Tuning a nanobody against bacterial ribosome hibernation promoting factor

The target is bacterial ribosome hibernation promoting factor: MKIKVTSRRIELSEDMKGRATMEIEKLGRFFDNIISASLVLTQDKHRFDGELTMNVSRSNLVAKASTEDMFATIEEVTDKMAAQLKKHKEKIKDRKQKGVASKKAKVELTTSVDDVEL

The starting nanobody, numbered sequentially rather than by an antibody scheme: QVQLVESGGGLVQAGDSLTLSCAASGRTDSIQAMGWFRQHPGKEREFVASITLILGRTYYADSVKGRFTISRDDVKNMVYLQMNSLKPEDTAVYYCAAREEPRVRLRISEYDYWGQGTQVTVSS

The predicted pose of the binder on its target:
Amino acid sequence: MKIKVTSRRIELSEDMKGRATMEIEKLGRFFDNIISASLVLTQDKHRFDGELTMNVSRSNLVAKASTEDMFATIEEVTDKMAAQLKKHKEKIKDRKQKGVASKKAKVELTTSVDDVEL
Amino acid sequence: QVQLVESGGGLVQAGDSLTLSCAASGRTDSIQAMGWFRQHPGKEREFVASITLILGRTYYADSVKGRFTISRDDVKNMVYLQMNSLKPEDTAVYYCAAREEPRVRLRISEYDYWGQGTQVTVSS
């Protein structure tokens, strides 16, 4: 996974860059097929904004957070991205099991019954 | 709509351990964090612990750090609070709470759903 952390209107400390990189790498341990990540951090008065973009299997996911603490913003934006990555993973799994009729590439239909409705 | 049901409360002696459970049901797909608050007699609710549900990030109030542990079971949609070395000052009604955003902990107004509460009483 390629990781890029940048800022606008703020100088990032090495601690902030290190924490951001660590949090993004944590997402790579939980989710396969993340190609790249770009996190943009900025400050607007008393708030710190983060926008995390991830490229996953021909899709781009975007998460945003805004808090009064830069480390909290990094934590929240990565937790929000984790939620989107989970939904994306479940969407792909559902298409395989339902045999999506669209012109997407399809492979096999012989899957398990693990996707039982709760 | 999400429903939260607490269980595991009761009467114990100082030094004992107790595990609270919170079962989430309904549209739980949108829940990104869960936590525990407590309310002492005549006081406002206070934060105890929280956990983010996908990455498992945990937060604790200083008064319980080292004694309480929050955990989750994603398969059962359960969140647990293991309370060790209980003290009489831990006596309170404990509430499970859930929220749709993984905001940083501590703000009671940030939680979208609440359980009915379970009484924990610690006698000396």

Every structure and effect here comes from a model that predicts and rates the interface, not from measurement.

What happens with the swap L55->H in the binder's CDR2?

Prediction: Binding is expected to weaken sharply, so the starting design remains the parent, the design on which the next round builds. Binder L55 rests against target L27, F30, D79 and A82, and with histidine the model finds no reliable pose. A polar ring probably suits this largely hydrophobic patch poorly.

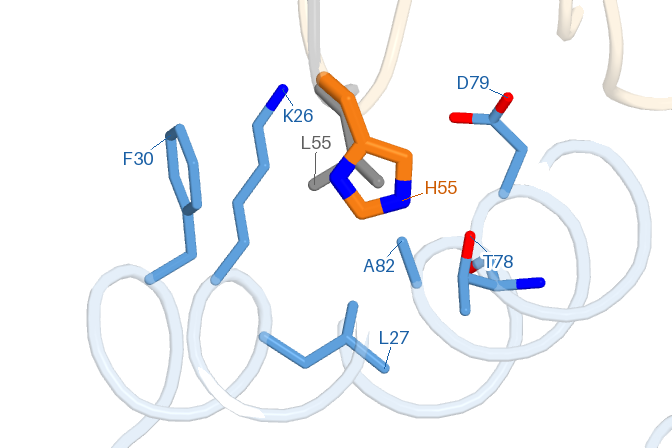
L55->H overlaid on the parent's pose, with the old side chain gray, the new one orange, and target K26, L27, F30, T78, D79 and A82 blue. Here and below, any dashes link polar atoms that lie close in one sampled model; the text counts only contacts that most of the models share.

How does the binder fare with R57->H in CDR2 and I108->L in CDR3?

Prediction: The pair comes out ahead, and both swaps enter the parent. Binder R57 forms salt bridges with target E23 and D79, but also lies near the positive R19 and K26. Histidine hydrogen-bonds to the same two acids and still touches target E75. Shorter and mostly neutral, it may relieve repulsion. Binder position 108 has no consistent contact before or after, though its contribution cannot be separated.

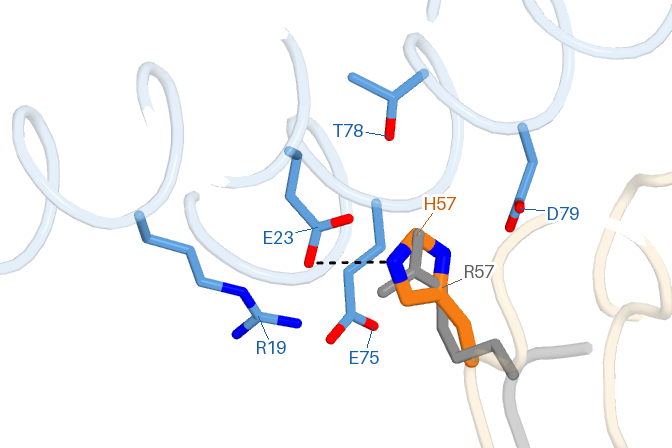
R57->H with target R19, E23, E75, T78 and D79.

What does T52->L do in the binder's CDR2?

Prediction: The variant is far less likely to bind, by the model, and is dropped. Binder T52 sits against target D79 and hydrogen-bonds to it. Leucine is bulkier and has no hydroxyl to offer the carboxylate, which may explain why no dependable pose emerges.

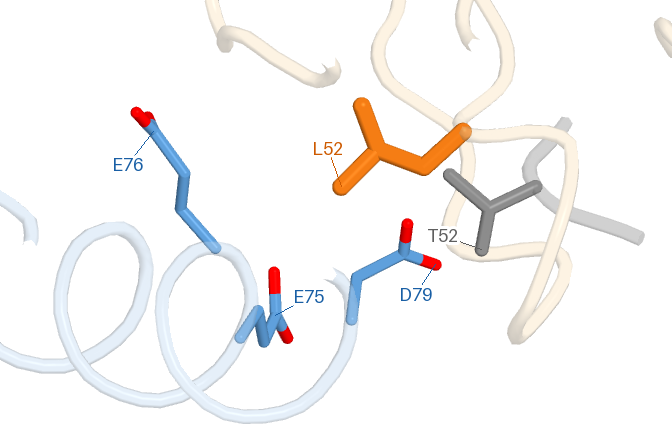
T52->L with target E75, E76 and D79.

What if the binder takes L55->Y?

Prediction: This swap is expected to reduce affinity greatly, and the parent stays. Binder L55 now nestles among target K26, L27, F30, T78 and A82, all helical residues. The tyrosine variant cannot be placed with confidence, perhaps because its long, rigid ring does not fit between them.

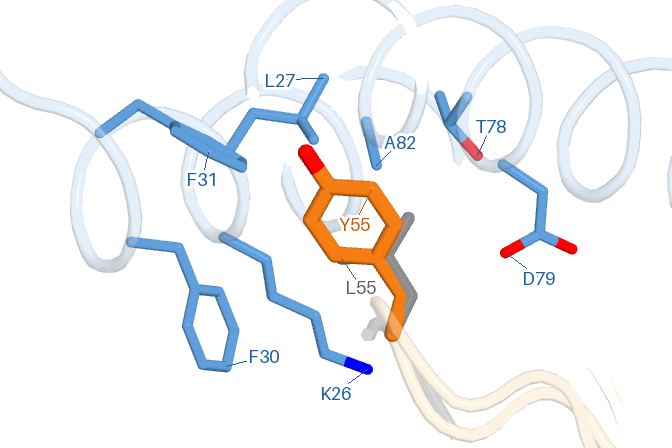
L55->Y overlaid on the parent's pose, with target K26, L27, F30, F31, T78, D79 and A82.

How do L55->I and H57->Q work together in the binder's CDR2?

Prediction: They come out far behind, and neither is kept. No reliable pose is found. Isoleucine branches closer to the backbone than leucine and may fit differently against target L27 and F30, while glutamine may not reproduce histidine's bonds to target E23 and D79. Either swap, or both, could be responsible.

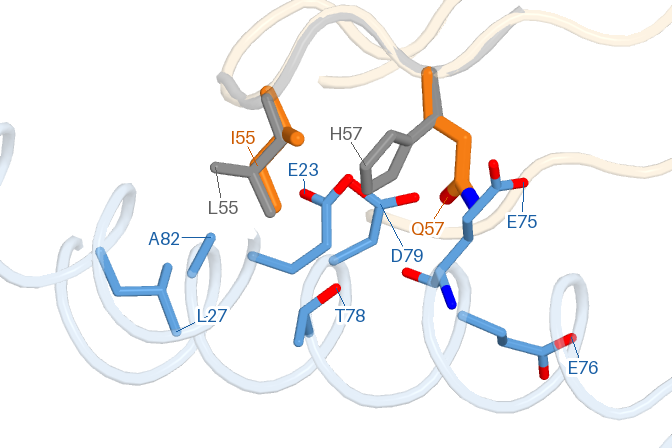
L55->I and H57->Q overlaid on the parent's pose, with target E23, L27, E75, E76, T78, D79 and A82.

What follows from Q32->Y in the binder's CDR1, combined with H57->Y?

Prediction: The combination is predicted to weaken binding severely, leaving the parent unchanged. Binder Q32 only grazes target A83 and K86, whereas binder H57 links target E23 and D79. Tyrosine may be too long for that link, but with two swaps and no trustworthy pose, the cause stays open.

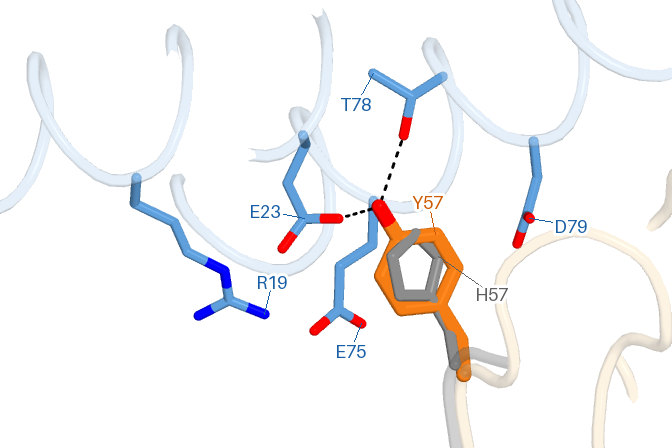
H57->Y with target R19, E23, E75, T78 and D79.

Where do D29->S in CDR1 and P102->K in CDR3 leave the binder?

Prediction: It falls far behind the parent, so both swaps are discarded. Binder position 29 keeps its hydrogen bond to target K86, which uses the binder's backbone. Binder P102 lies against target D79, K80 and A83, but lysine retains only A83, and binder L55 loses target F30. Replacing a compact, rigid ring with a flexible cation near target K80 is a plausible cause, though it is not tested alone.

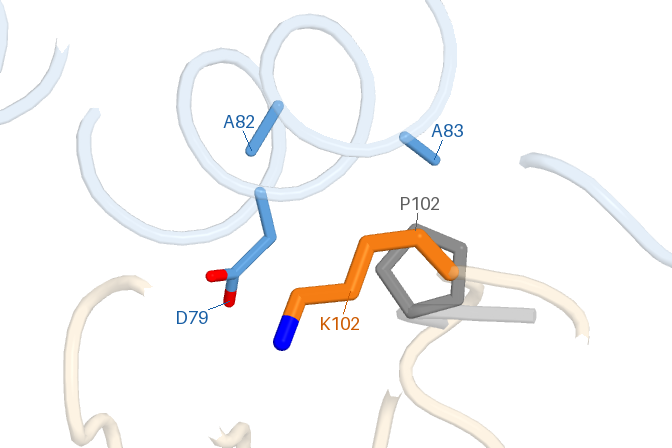
P102->K with the parent overlaid on the new pose, beside target D79, A82 and A83.

What is the effect of Q32->R alone in the binder?

Prediction: Arginine is expected to reduce affinity and is not carried forward. It settles against target A83, as does binder I54. However, binder D29 loses its bond to target K86, and binder L55 and P102 lose target K26 and A83, respectively. A long, positive side chain may sit awkwardly beside target K86.

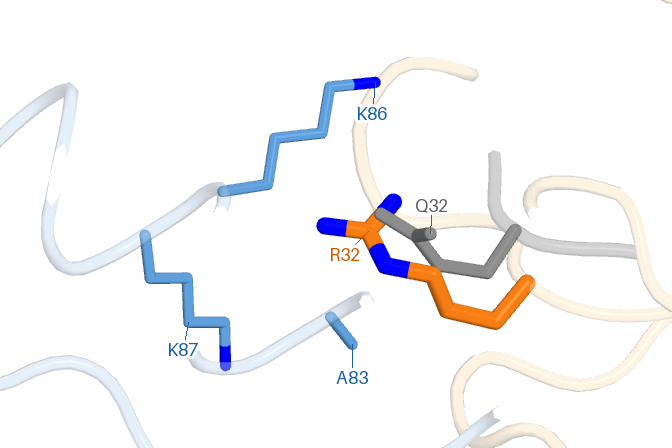
Q32->R with target A83, K86 and K87.

How does the binder respond to T52->V with L55->M?

Prediction: By the model, it is less likely to bind, and the parent stands. Valine resembles threonine in shape and still touches target D79, but cannot hydrogen-bond to it. Methionine keeps contact with target L27, F30 and A82. The pose shifts, bringing binder I54 onto target F30 while separating binder P102 from target D79 and K80 and breaking binder D29's bond to target K86. The missing hydroxyl may matter, but so may methionine's shape.

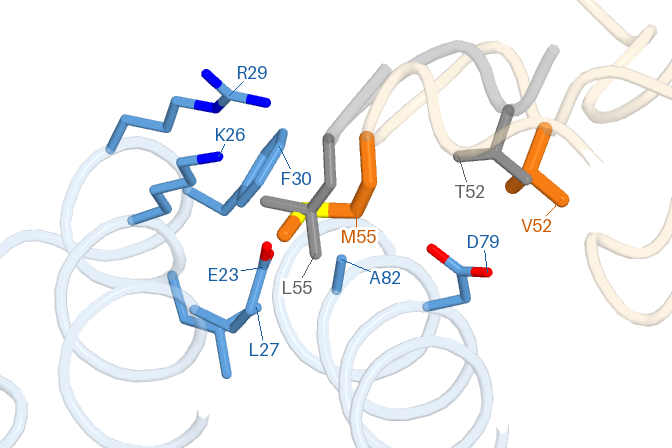
L55->M and T52->V with target E23, K26, L27, R29, F30, D79 and A82.

What comes of Q32->N in the binder?

Prediction: This swap is predicted to strengthen binding, and it joins the parent. Asparagine, one methylene shorter than glutamine, rests on target A83 and hydrogen-bonds to target K86. The backbone of binder I31 also gains a bond to that lysine, and binder I54 reaches target F30. The shorter amide seems to let CDR1 gather around the lysine's charged tip.

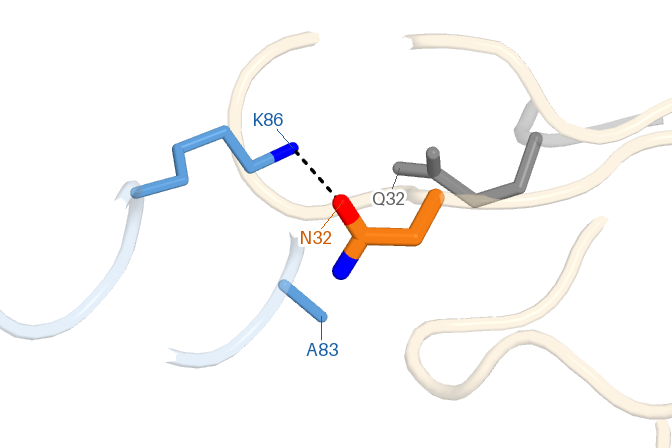
Q32->N with target A83 and K86.

What happens with R103->K in the binder's CDR3?

Prediction: Expected affinity is about the same, and the parent keeps arginine. Binder R103 has no lasting contact in this parent, and lysine merely brushes target K80. The pose moves and binder N32 loses target A83, but exchanging positive residues at the interface's edge appears to matter little.

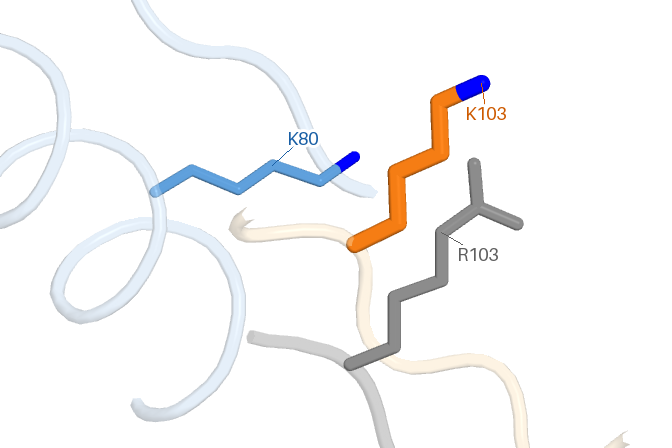
R103->K with the parent overlaid on the new pose, beside target K80.

What if the binder carries both D29->K and T52->R?

Prediction: The variant comes out far behind and is set aside. Binder D29 lies near target E90, so lysine could in principle ease a repulsion, and arginine could pair with target D79. Yet no convincing pose results. Arginine may be too large for threonine's place against that aspartate, although the two swaps cannot be judged separately.

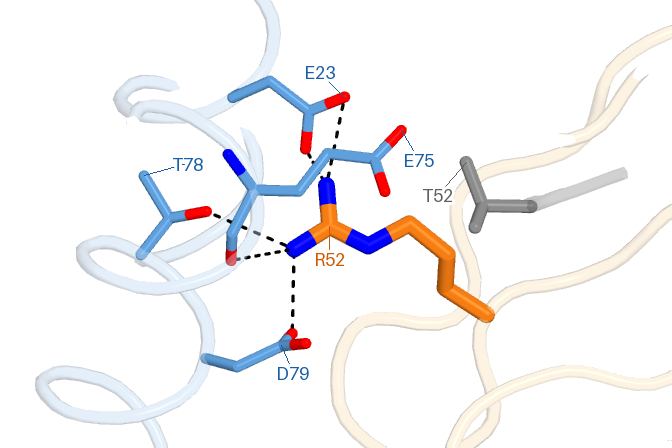
T52->R with target E23, E75, T78 and D79.

How do L55->W and P102->Q affect the binder?

Prediction: They are expected to reduce affinity steeply, so the parent is retained. With no credible pose, the explanation is tentative. Tryptophan may overfill leucine's space near target L27 and F30, and glutamine gives up the proline ring that lies against target D79, K80 and A83.

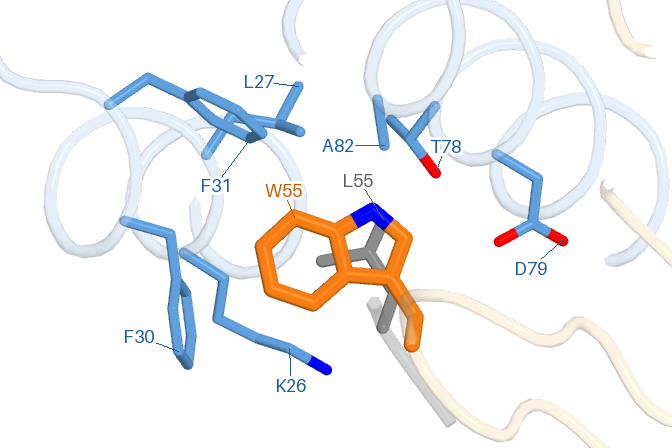
L55->W with target K26, L27, F30, F31, T78, D79 and A82.

What does H57->Y do alongside E101->R in the binder's CDR3?

Prediction: The model makes binding much less likely, and neither swap survives. Binder E101 has no regular target contact, and the variant has no reliable pose. Both rounds with tyrosine at binder position 57 fall far behind, suggesting that it cannot replace histidine between target E23 and D79, though each includes another swap.

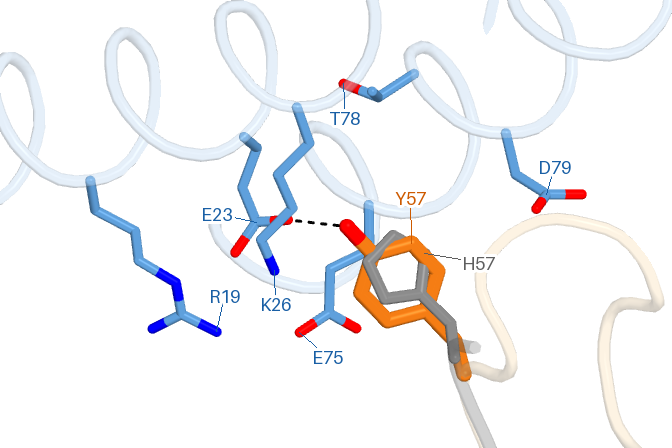
H57->Y with target R19, E23, K26, E75, T78 and D79.

What about V104->A and Y111->V, both in the binder's CDR3?

Prediction: Together they are expected to enhance affinity, and the variant becomes the parent. Neither position holds a consistent target contact before or after, so the contacts do not explain the gain. The pose shifts, perhaps because smaller side chains change how CDR3 settles.

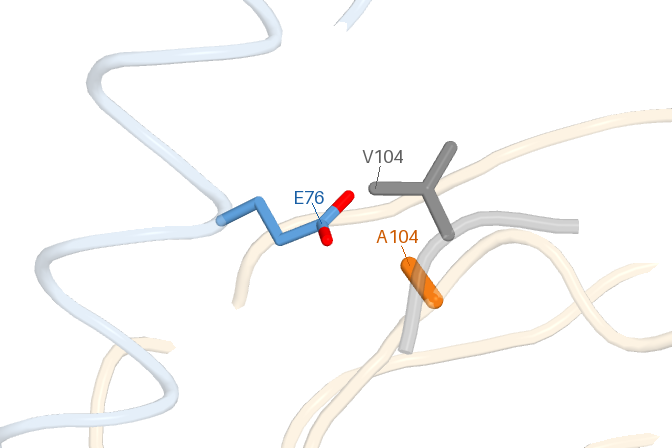
V104->A with target E76.

The best design overall carries Q32->N, R57->H, V104->A, I108->L and Y111->V, and comes out far ahead of the start in the prediction, with a confidently modelled interface: QVQLVESGGGLVQAGDSLTLSCAASGRTDSINAMGWFRQHPGKEREFVASITLILGHTYYADSVKGRFTISRDDVKNMVYLQMNSLKPEDTAVYYCAAREEPRARLRLSEVDYWGQGTQVTVSS

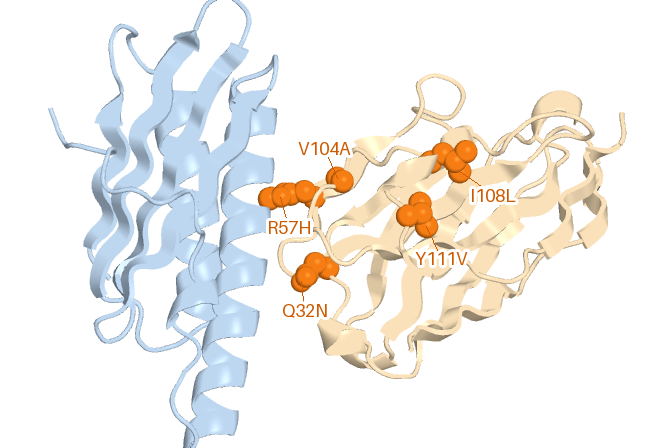
The final complex, with the target pale blue, the binder pale orange, and side chains that differ from the start as orange spheres.

On this mostly helical site, the predictions favor a binder whose CDR2 combines hydrophobic fit with compact hydrogen-bonding groups. Binder I54 and L55 cover the patch around target L27, F30, F31 and A82, and every variant replacing that leucine falls behind. Binder T52 offers a small hydroxyl to target D79, while binder H57 links target E23 and D79 without arginine's full charge near target R19 and K26.

Around that core, the predictions favor a short amide at binder position 32, which joins the backbones of binder D29 and I31 in holding target K86. They also favor keeping binder P102 against target D79, K80 and A83, and smaller residues at binder positions 104 and 111, tested only as a pair. They argue against aromatic rings at binder position 55, bulk or loss of the hydroxyl at 52, arginine at 32 and, less certainly, tyrosine at 57.